**Substitutions in a nanobody against a DUF1330 domain-containing protein**

The target is a DUF1330 domain-containing protein from Pseudomonadota, and the binder is a nanobody; both are numbered sequentially along the chains shown.

Target sequence: MTQPAASSHAVIVMYDAPAELDAWMHGDHYREVLATPGVTGVRRYEVLDGPQACRKYLAVIETDDLDATLAWRDSEAGARSQQDANQRGVANRLGLTCRRIY

Starting nanobody: QVQLAESGGGLVQAGGSLRLSCAASGRTPIIVREGWFRQAPGKERDFVAGISLVDGYTYYADSVKGRFTITRDNYKNTLYLQMDSLKPEDTAVYYCKGDLLVPSEYRTEDVWGQGTLVTVSS

No binding has been measured for any design described here: the structures and the outcomes alike are computed predictions.

Entry for Ser52 to Trp, in the second binding loop (CDR2): relative to the starting design, which is the first reference, predicted binding deteriorates by a large margin. In the starting design the binder's Ser52 rests against the target's Ala35. With Trp52 the model finds no placement it can trust, so no new contact can be read. The likely reason is size, since a bulky indole replaces one of the smallest side chains. The starting design is kept.

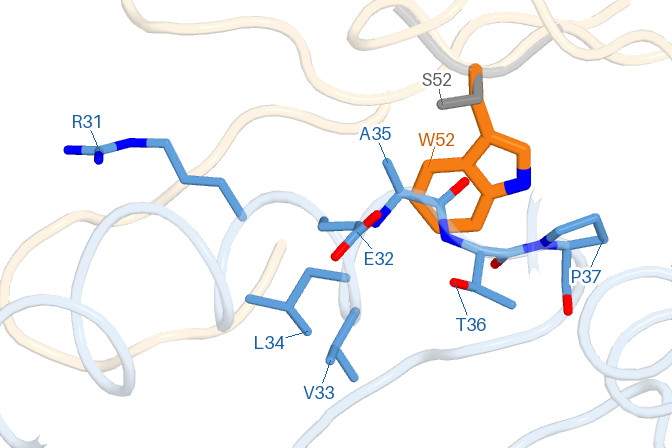
Ser52 to Trp laid onto the earlier design's pose, with the old side chain in gray, the new one in orange and target residues, among them Ala35, Leu34 and Pro37, in blue. Dashes in these pictures mark polar contacts in a single prediction; the text goes by what most predictions agree on, which may be fewer bonds.

The binder with Asp55 to Phe, also in CDR2, is predicted to underperform the best design so far, again by a large margin. The binder's Asp55 hydrogen-bonds to the target's Trp72, although it also lies near the target's Glu32, which carries the same negative charge. Phe55 yields no reliable pose. Phenylalanine removes the unfavorable charge pairing, but its side chain cannot hydrogen-bond, and that loss probably matters more. The starting design stays in place.

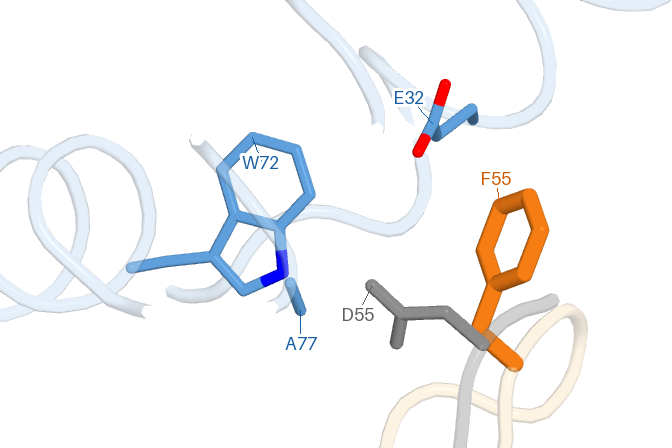
Asp55 to Phe, with the target's Glu32, Trp72 and Ala77.

The Val54 to Leu change is predicted to hurt binding severely. Val54, in CDR2, lies against the target's Arg31, Glu32 and Ala35, and Leu54 touches the same three residues. Elsewhere the binder's Ser52 gains a hydrogen bond to the backbone of the target's Ala35 while losing its packing there, Leu101 reaches the target's Tyr30, Glu105 forms a backbone hydrogen bond to the target's Arg43, and Asp55 is no longer close to Glu32. These contacts do not explain the poor result. The substitution is not carried forward.

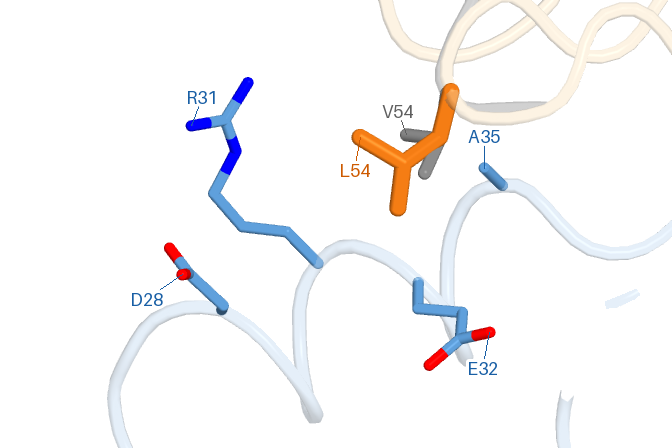
Val54 to Leu, with the target's Asp28, Arg31, Glu32 and Ala35.

As far as binding the target goes, Arg33 to Asn is predicted to be strongly detrimental. Arg33 sits in the first binding loop (CDR1), where its side chain hydrogen-bonds to the backbone of the target's Leu34, Thr36 and Val39 and also rests on Ala35. Asn33 keeps only one hydrogen bond, to the backbone of Ala35. Asparagine is polar but much shorter than arginine, which probably explains why it cannot replace this network. The starting design remains the reference.

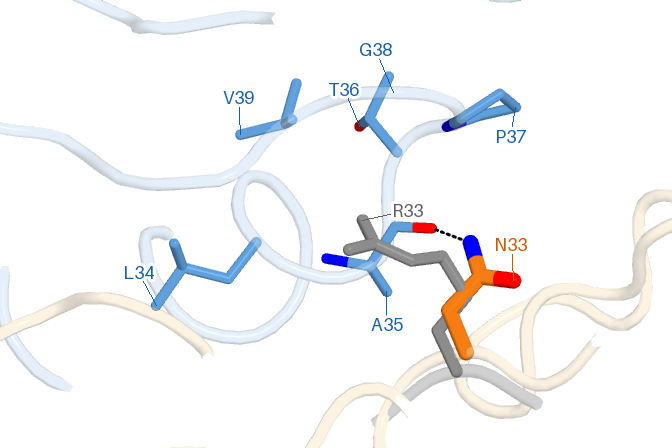
Arg33 to Asn, with the target's Leu34, Ala35, Thr36, Pro37, Gly38 and Val39.

The Leu101 to Glu variant shows essentially unchanged predicted binding to the target. Leu101 belongs to the third binding loop (CDR3) and packs against the target's Leu34. Glu101 still touches Leu34, adds contact with Tyr30 and Arg31, and forms a salt bridge with Arg31. Meanwhile the binder's Val32 gains contact with the target's Leu34, and its Tyr106 loses its packing on Val42. The new charge pairing may be offset by the loss of a greasy side chain. With no clear gain, the starting design is retained.

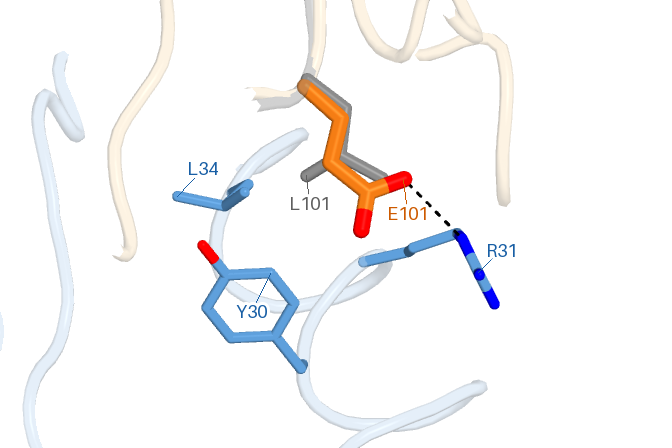
Leu101 to Glu, with the target's Tyr30, Arg31 and Leu34.

The next mutant carries Tyr106 to Asp, in CDR3, and it is predicted to hurt binding to the target badly. Tyr106 packs on the target's Val42, and the two residues also share a hydrogen bond between their backbones. With Asp106 the model offers no dependable pose. A small, charged side chain is a poor partner for valine, which probably contributes to the failure. The substitution is dropped.

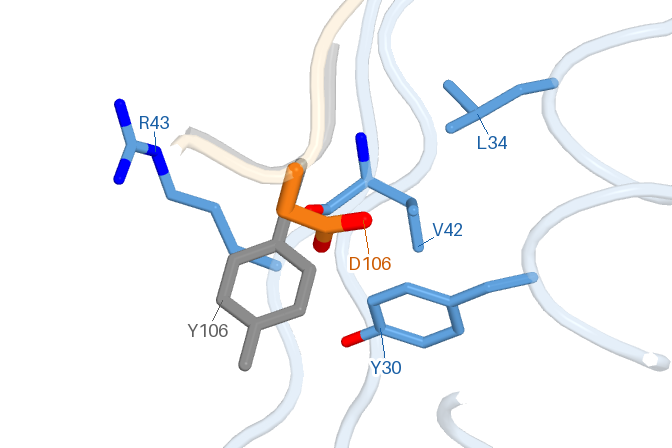
Tyr106 to Asp laid onto the earlier design's pose, with the target's Tyr30, Leu34, Val42 and Arg43.

Entry for Tyr59 to Ile, in CDR2: relative to the best design so far, still the starting one, predicted binding deteriorates greatly. Tyr59 lies against the target's Pro37. Ile59 leaves that proline and touches the target's Ala68 instead, while the binder's Ser52 loses its contact with Ala35. Isoleucine is hydrophobic but has no aromatic ring, and the ring is probably what suits the proline. The substitution is not kept.

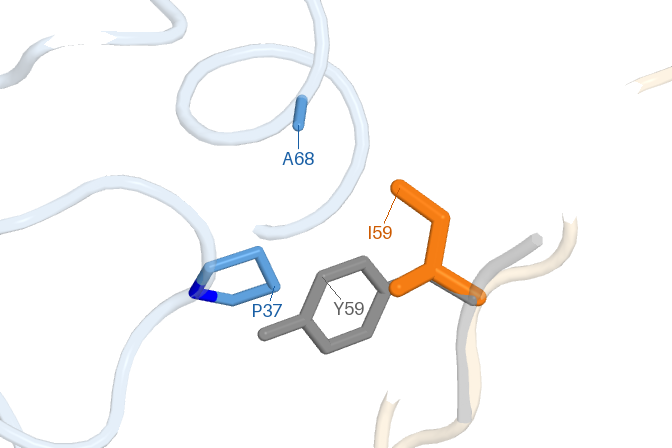
Tyr59 to Ile, with the target's Pro37 and Ala68.

The binder with Leu101 to Tyr is predicted to match the best design so far, to within a negligible difference. This is the CDR3 position where glutamate has already been tried. Both the original leucine and the new tyrosine pack on the target's Leu34. Tyrosine's ring apparently serves this hydrophobic contact about as well as leucine does. The starting design is carried on unchanged.

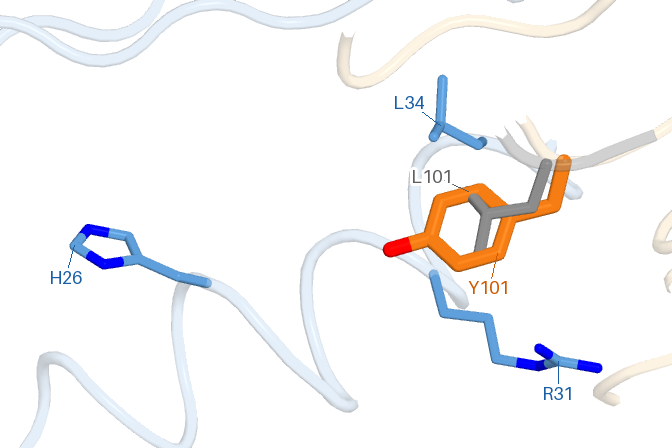
Leu101 to Tyr, with the target's His26, Arg31 and Leu34.

The Ser52 to Asn change is predicted to help binding, by a plain margin. At this CDR2 position Ser52 only rests on the target's Ala35; Asn52 keeps that contact and adds a side-chain hydrogen bond to the backbone of the same residue. In addition, the binder's Tyr57 gains contact with the target's Ala77, Arg33 loses its packing on Ala35, and Asp55 is no longer crowded by Glu32. Asparagine's modest size and polar side chain probably suit this spot, where tryptophan was too large. The mutant with Asn52 becomes the best design so far.

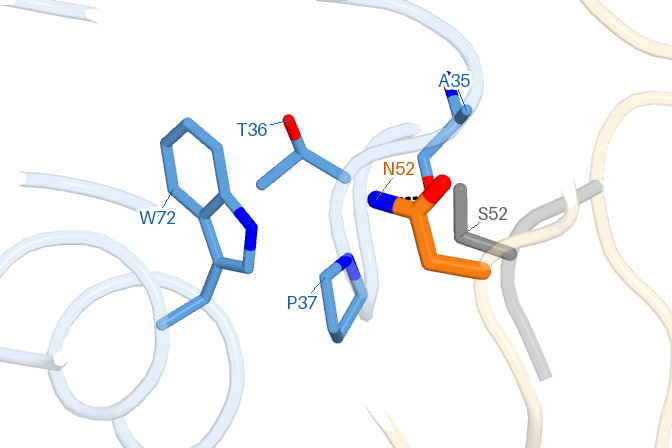
Ser52 to Asn, with the target's Ala35, Thr36, Pro37 and Trp72.

As far as binding the target goes, Asp55 to Ser, made in the Asn52 background, is predicted to be strongly detrimental. Asp55 enters this comparison with its hydrogen bond to the target's Trp72 intact and no like charge nearby. Ser55 gives no pose that can be relied on. Serine is polar, but it is shorter than aspartate and uncharged, so it is probably a weak substitute. The Asn52 design is kept.

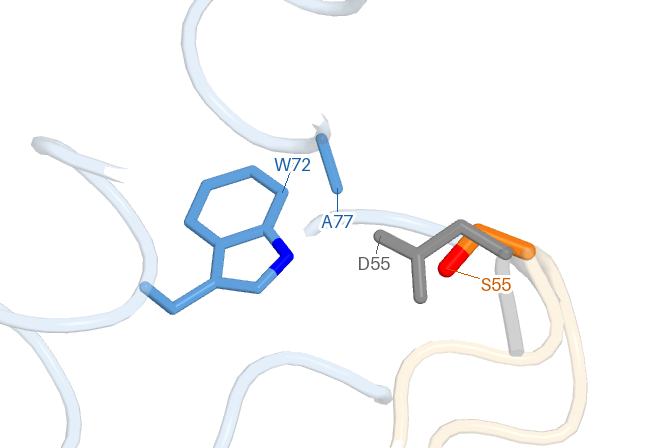
Asp55 to Ser, with the target's Trp72 and Ala77.

The Tyr59 to Lys variant shows severely reduced predicted binding to the target. Tyr59 still lies on the target's Pro37 in the Asn52 design, and with Lys59 no trustworthy pose emerges. As with isoleucine, the aromatic ring is gone, and here a flexible, charged chain takes its place, which probably suits the proline no better. The best design so far is unaltered.

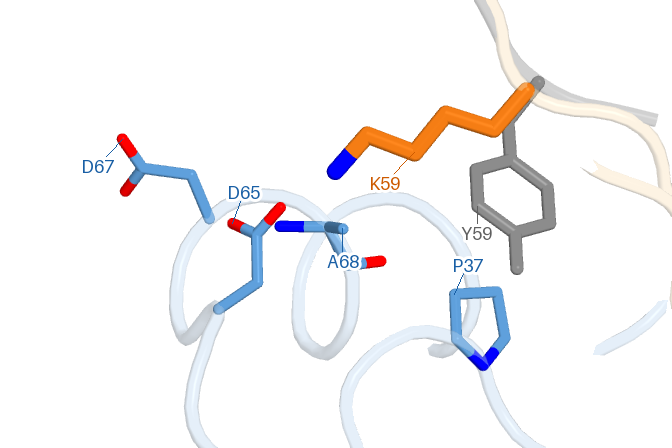
Tyr59 to Lys laid onto the earlier design's pose, with the target's Pro37, Asp65, Asp67 and Ala68.

In the following mutant Val32 becomes Ser, in CDR1, and the substitution is predicted to hurt binding to the target by a large margin. Val32 packs on the target's Ala35, one small hydrophobic side chain against another. Ser32 leaves the model without a convincing pose. Serine is similar in size to valine but polar, so the loss of hydrophobic character is the likely cause. Val32 is retained.

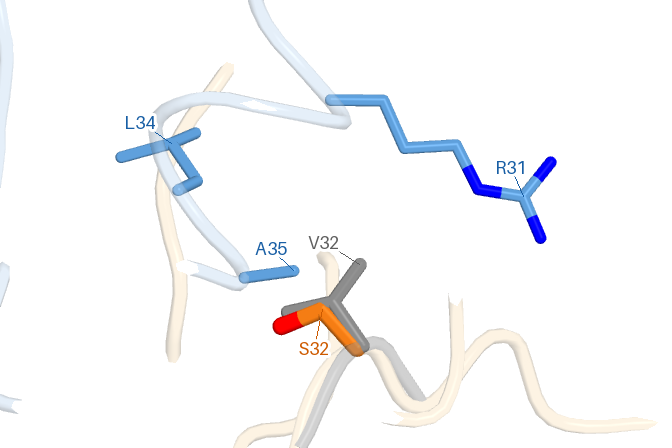
Val32 to Ser laid onto the earlier design's pose, with the target's Arg31, Leu34 and Ala35.

Entry for Val32 to Phe, at the same position: relative to the best design so far, predicted binding again deteriorates heavily. The starting point is the same contact between the binder's Val32 and the target's Ala35, and Phe32 likewise produces no pose worth trusting. Phenylalanine is hydrophobic, so polarity cannot be the problem here; its greater bulk probably is. The Asn52 design, with Val32, goes forward.

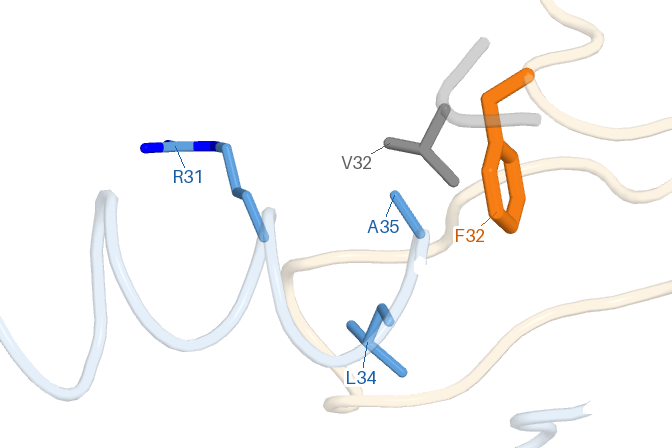
Val32 to Phe, with the target's Arg31, Leu34 and Ala35.

The binder with Pro29 to Gly is predicted to outbind the best design so far, by a plain margin. Pro29, in CDR1, makes no lasting contact with the target. Gly29 forms a hydrogen bond through its backbone to the target's Arg31. Proline's ring stiffens the backbone, and its removal probably lets this stretch of the loop settle against the target. The mutant carrying both Asn52 and Gly29 is now the best design so far.

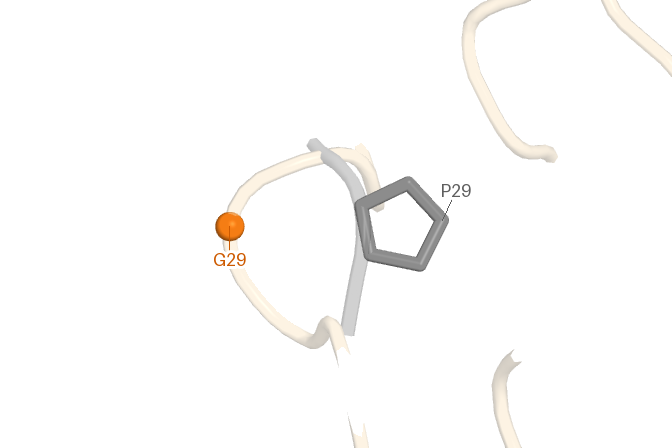
Pro29 to Gly, with the old binder laid onto the new pose and no target residue close enough to be drawn.

The Gly29 to Lys change is predicted to be neutral for binding. Lys29 keeps the backbone hydrogen bond to the target's Arg31 that Gly29 makes, and its long side chain adds no recorded contact. Since the interaction runs through the backbone, the nature of the side chain probably matters little, provided it is not proline's ring. Gly29 is kept.

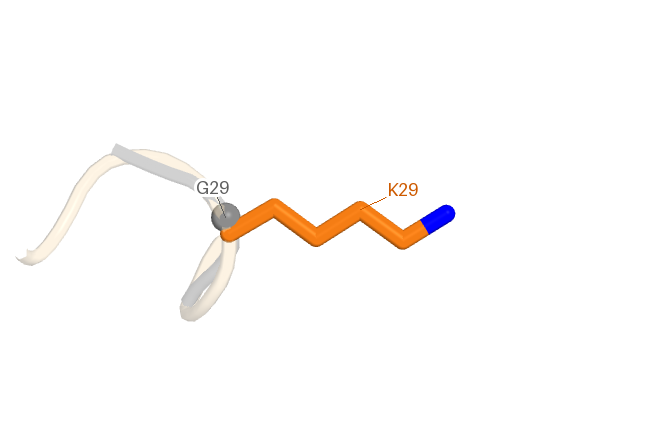
Gly29 to Lys, with no target residue close enough to be drawn.

As far as binding the target goes, Leu101 to Tyr, now repeated in the Asn52 and Gly29 background, is predicted to be neutral once more. In this background Leu101 touches the target's Arg31 as well as Leu34, and Tyr101 touches the same pair. The two side chains are both largely hydrophobic and appear interchangeable here. Leu101 stays.

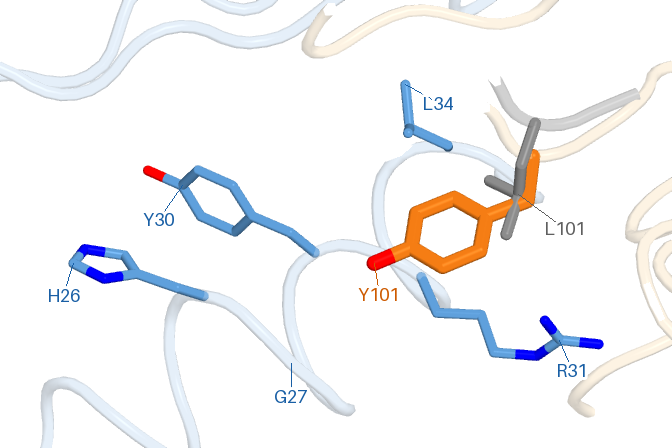
Leu101 to Tyr in the later background, with the target's His26, Gly27, Tyr30, Arg31 and Leu34.

The Tyr106 to Met variant shows practically unchanged predicted binding to the target. In the best design so far, Tyr106 hydrogen-bonds to the target's His26, packs on Tyr30 and Val42, and pairs with Val42 backbone to backbone. Met106 loses the bond to His26 and the packing on Val42 but keeps the contact with Tyr30 and the backbone pairing. Methionine is hydrophobic, unlike the aspartate tried earlier, and that is probably why it is tolerated. Tyr106 is retained.

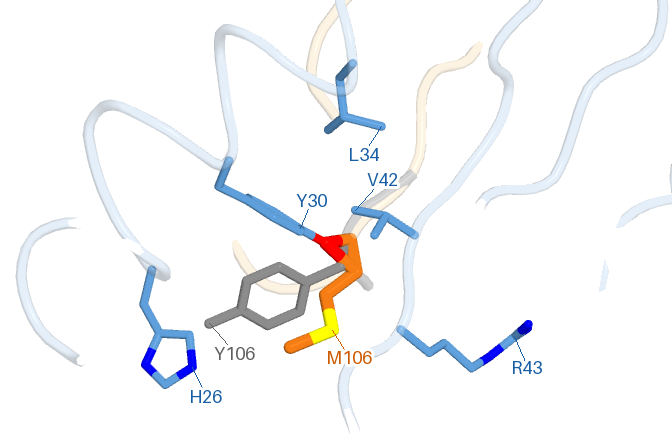
Tyr106 to Met, with the target's His26, Tyr30, Leu34, Val42 and Arg43.

A further mutant replaces Tyr59 with Arg, and it is predicted to hurt binding to the target, plainly though not drastically. Arg59 keeps contact with the target's Pro37, reaches Ala68 and forms a salt bridge with Asp65, while the binder's Arg33 regains its packing on Ala35. The prediction falls despite these gains. The loss of the aromatic ring, common to all three replacements tried here, probably outweighs them. Tyr59 remains.

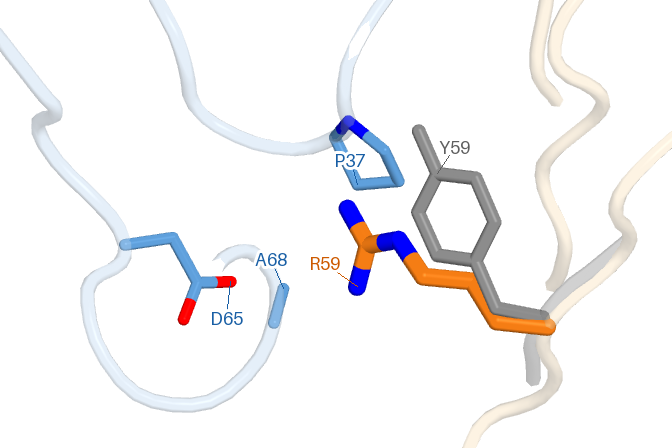
Tyr59 to Arg, with the target's Pro37, Asp65 and Ala68.

Entry for Tyr57 to Trp, in CDR2: relative to the best design so far, predicted binding deteriorates by a plain margin. Tyr57 touches the target's Pro37, Trp72, Ser75 and Ala77, whereas Trp57 holds on to only Trp72 and Ser75. Both side chains are aromatic, so the larger size of tryptophan is the more likely reason for the poorer fit. The substitution is not adopted.

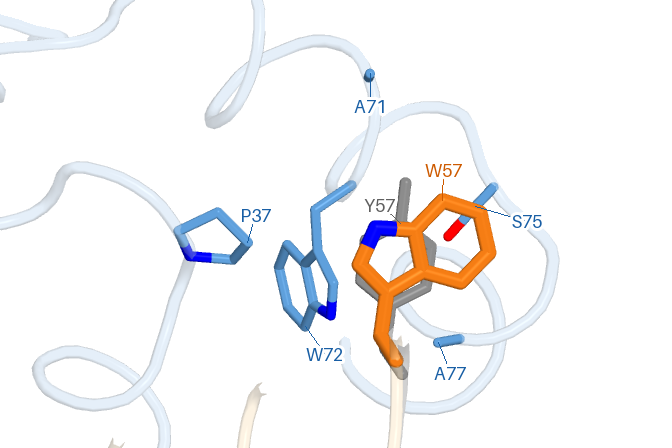
Tyr57 to Trp, with the target's Pro37, Ala71, Trp72, Ser75 and Ala77.

The overall best is therefore the design with Ser52 to Asn and Pro29 to Gly, which is predicted to bind far better than the starting nanobody.

Final nanobody: QVQLAESGGGLVQAGGSLRLSCAASGRTGIIVREGWFRQAPGKERDFVAGINLVDGYTYYADSVKGRFTITRDNYKNTLYLQMDSLKPEDTAVYYCKGDLLVPSEYRTEDVWGQGTLVTVSS

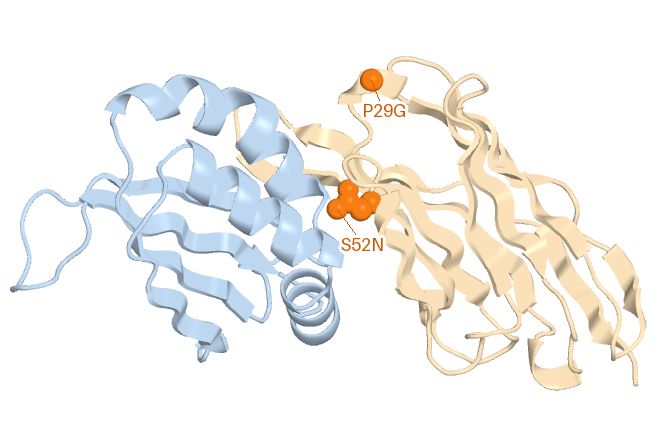
The whole final complex, with the target in pale blue, the binder in pale orange and the side chains that differ from the start as orange spheres.

Taken together, the predictions favor a binder that meets the target's 31 to 42 stretch with small or medium hydrophobic groups and well-placed polar ones, and that reaches Trp72 and its neighbors through CDR2. Against the target's Ala35, position 32 favors valine over both a polar and a bulkier residue, and position 52 favors asparagine, with tryptophan best avoided. Position 33 favors arginine, whose side chain hydrogen-bonds to several backbone groups; asparagine is a poor replacement. Position 55 favors aspartate, bonded to Trp72, over serine or phenylalanine.

Position 59 calls for tyrosine against Pro37, since isoleucine, lysine and arginine all lower the prediction, even where arginine gains a salt bridge. Position 57 favors tyrosine over tryptophan. Position 54 favors valine over leucine, for reasons the contacts leave open.

Other positions are more forgiving. Position 101 accepts leucine, tyrosine or glutamate, although glutamate is tried only in the starting background. Position 106 accepts tyrosine or methionine but not aspartate, which suggests a hydrophobic side chain beside Tyr30 and Val42. At position 29 glycine and lysine serve equally well, and proline is the residue to avoid. Thr108, which packs on the target's Leu34 and pairs with Thr40 through the backbone, is never varied, so its own importance remains untested.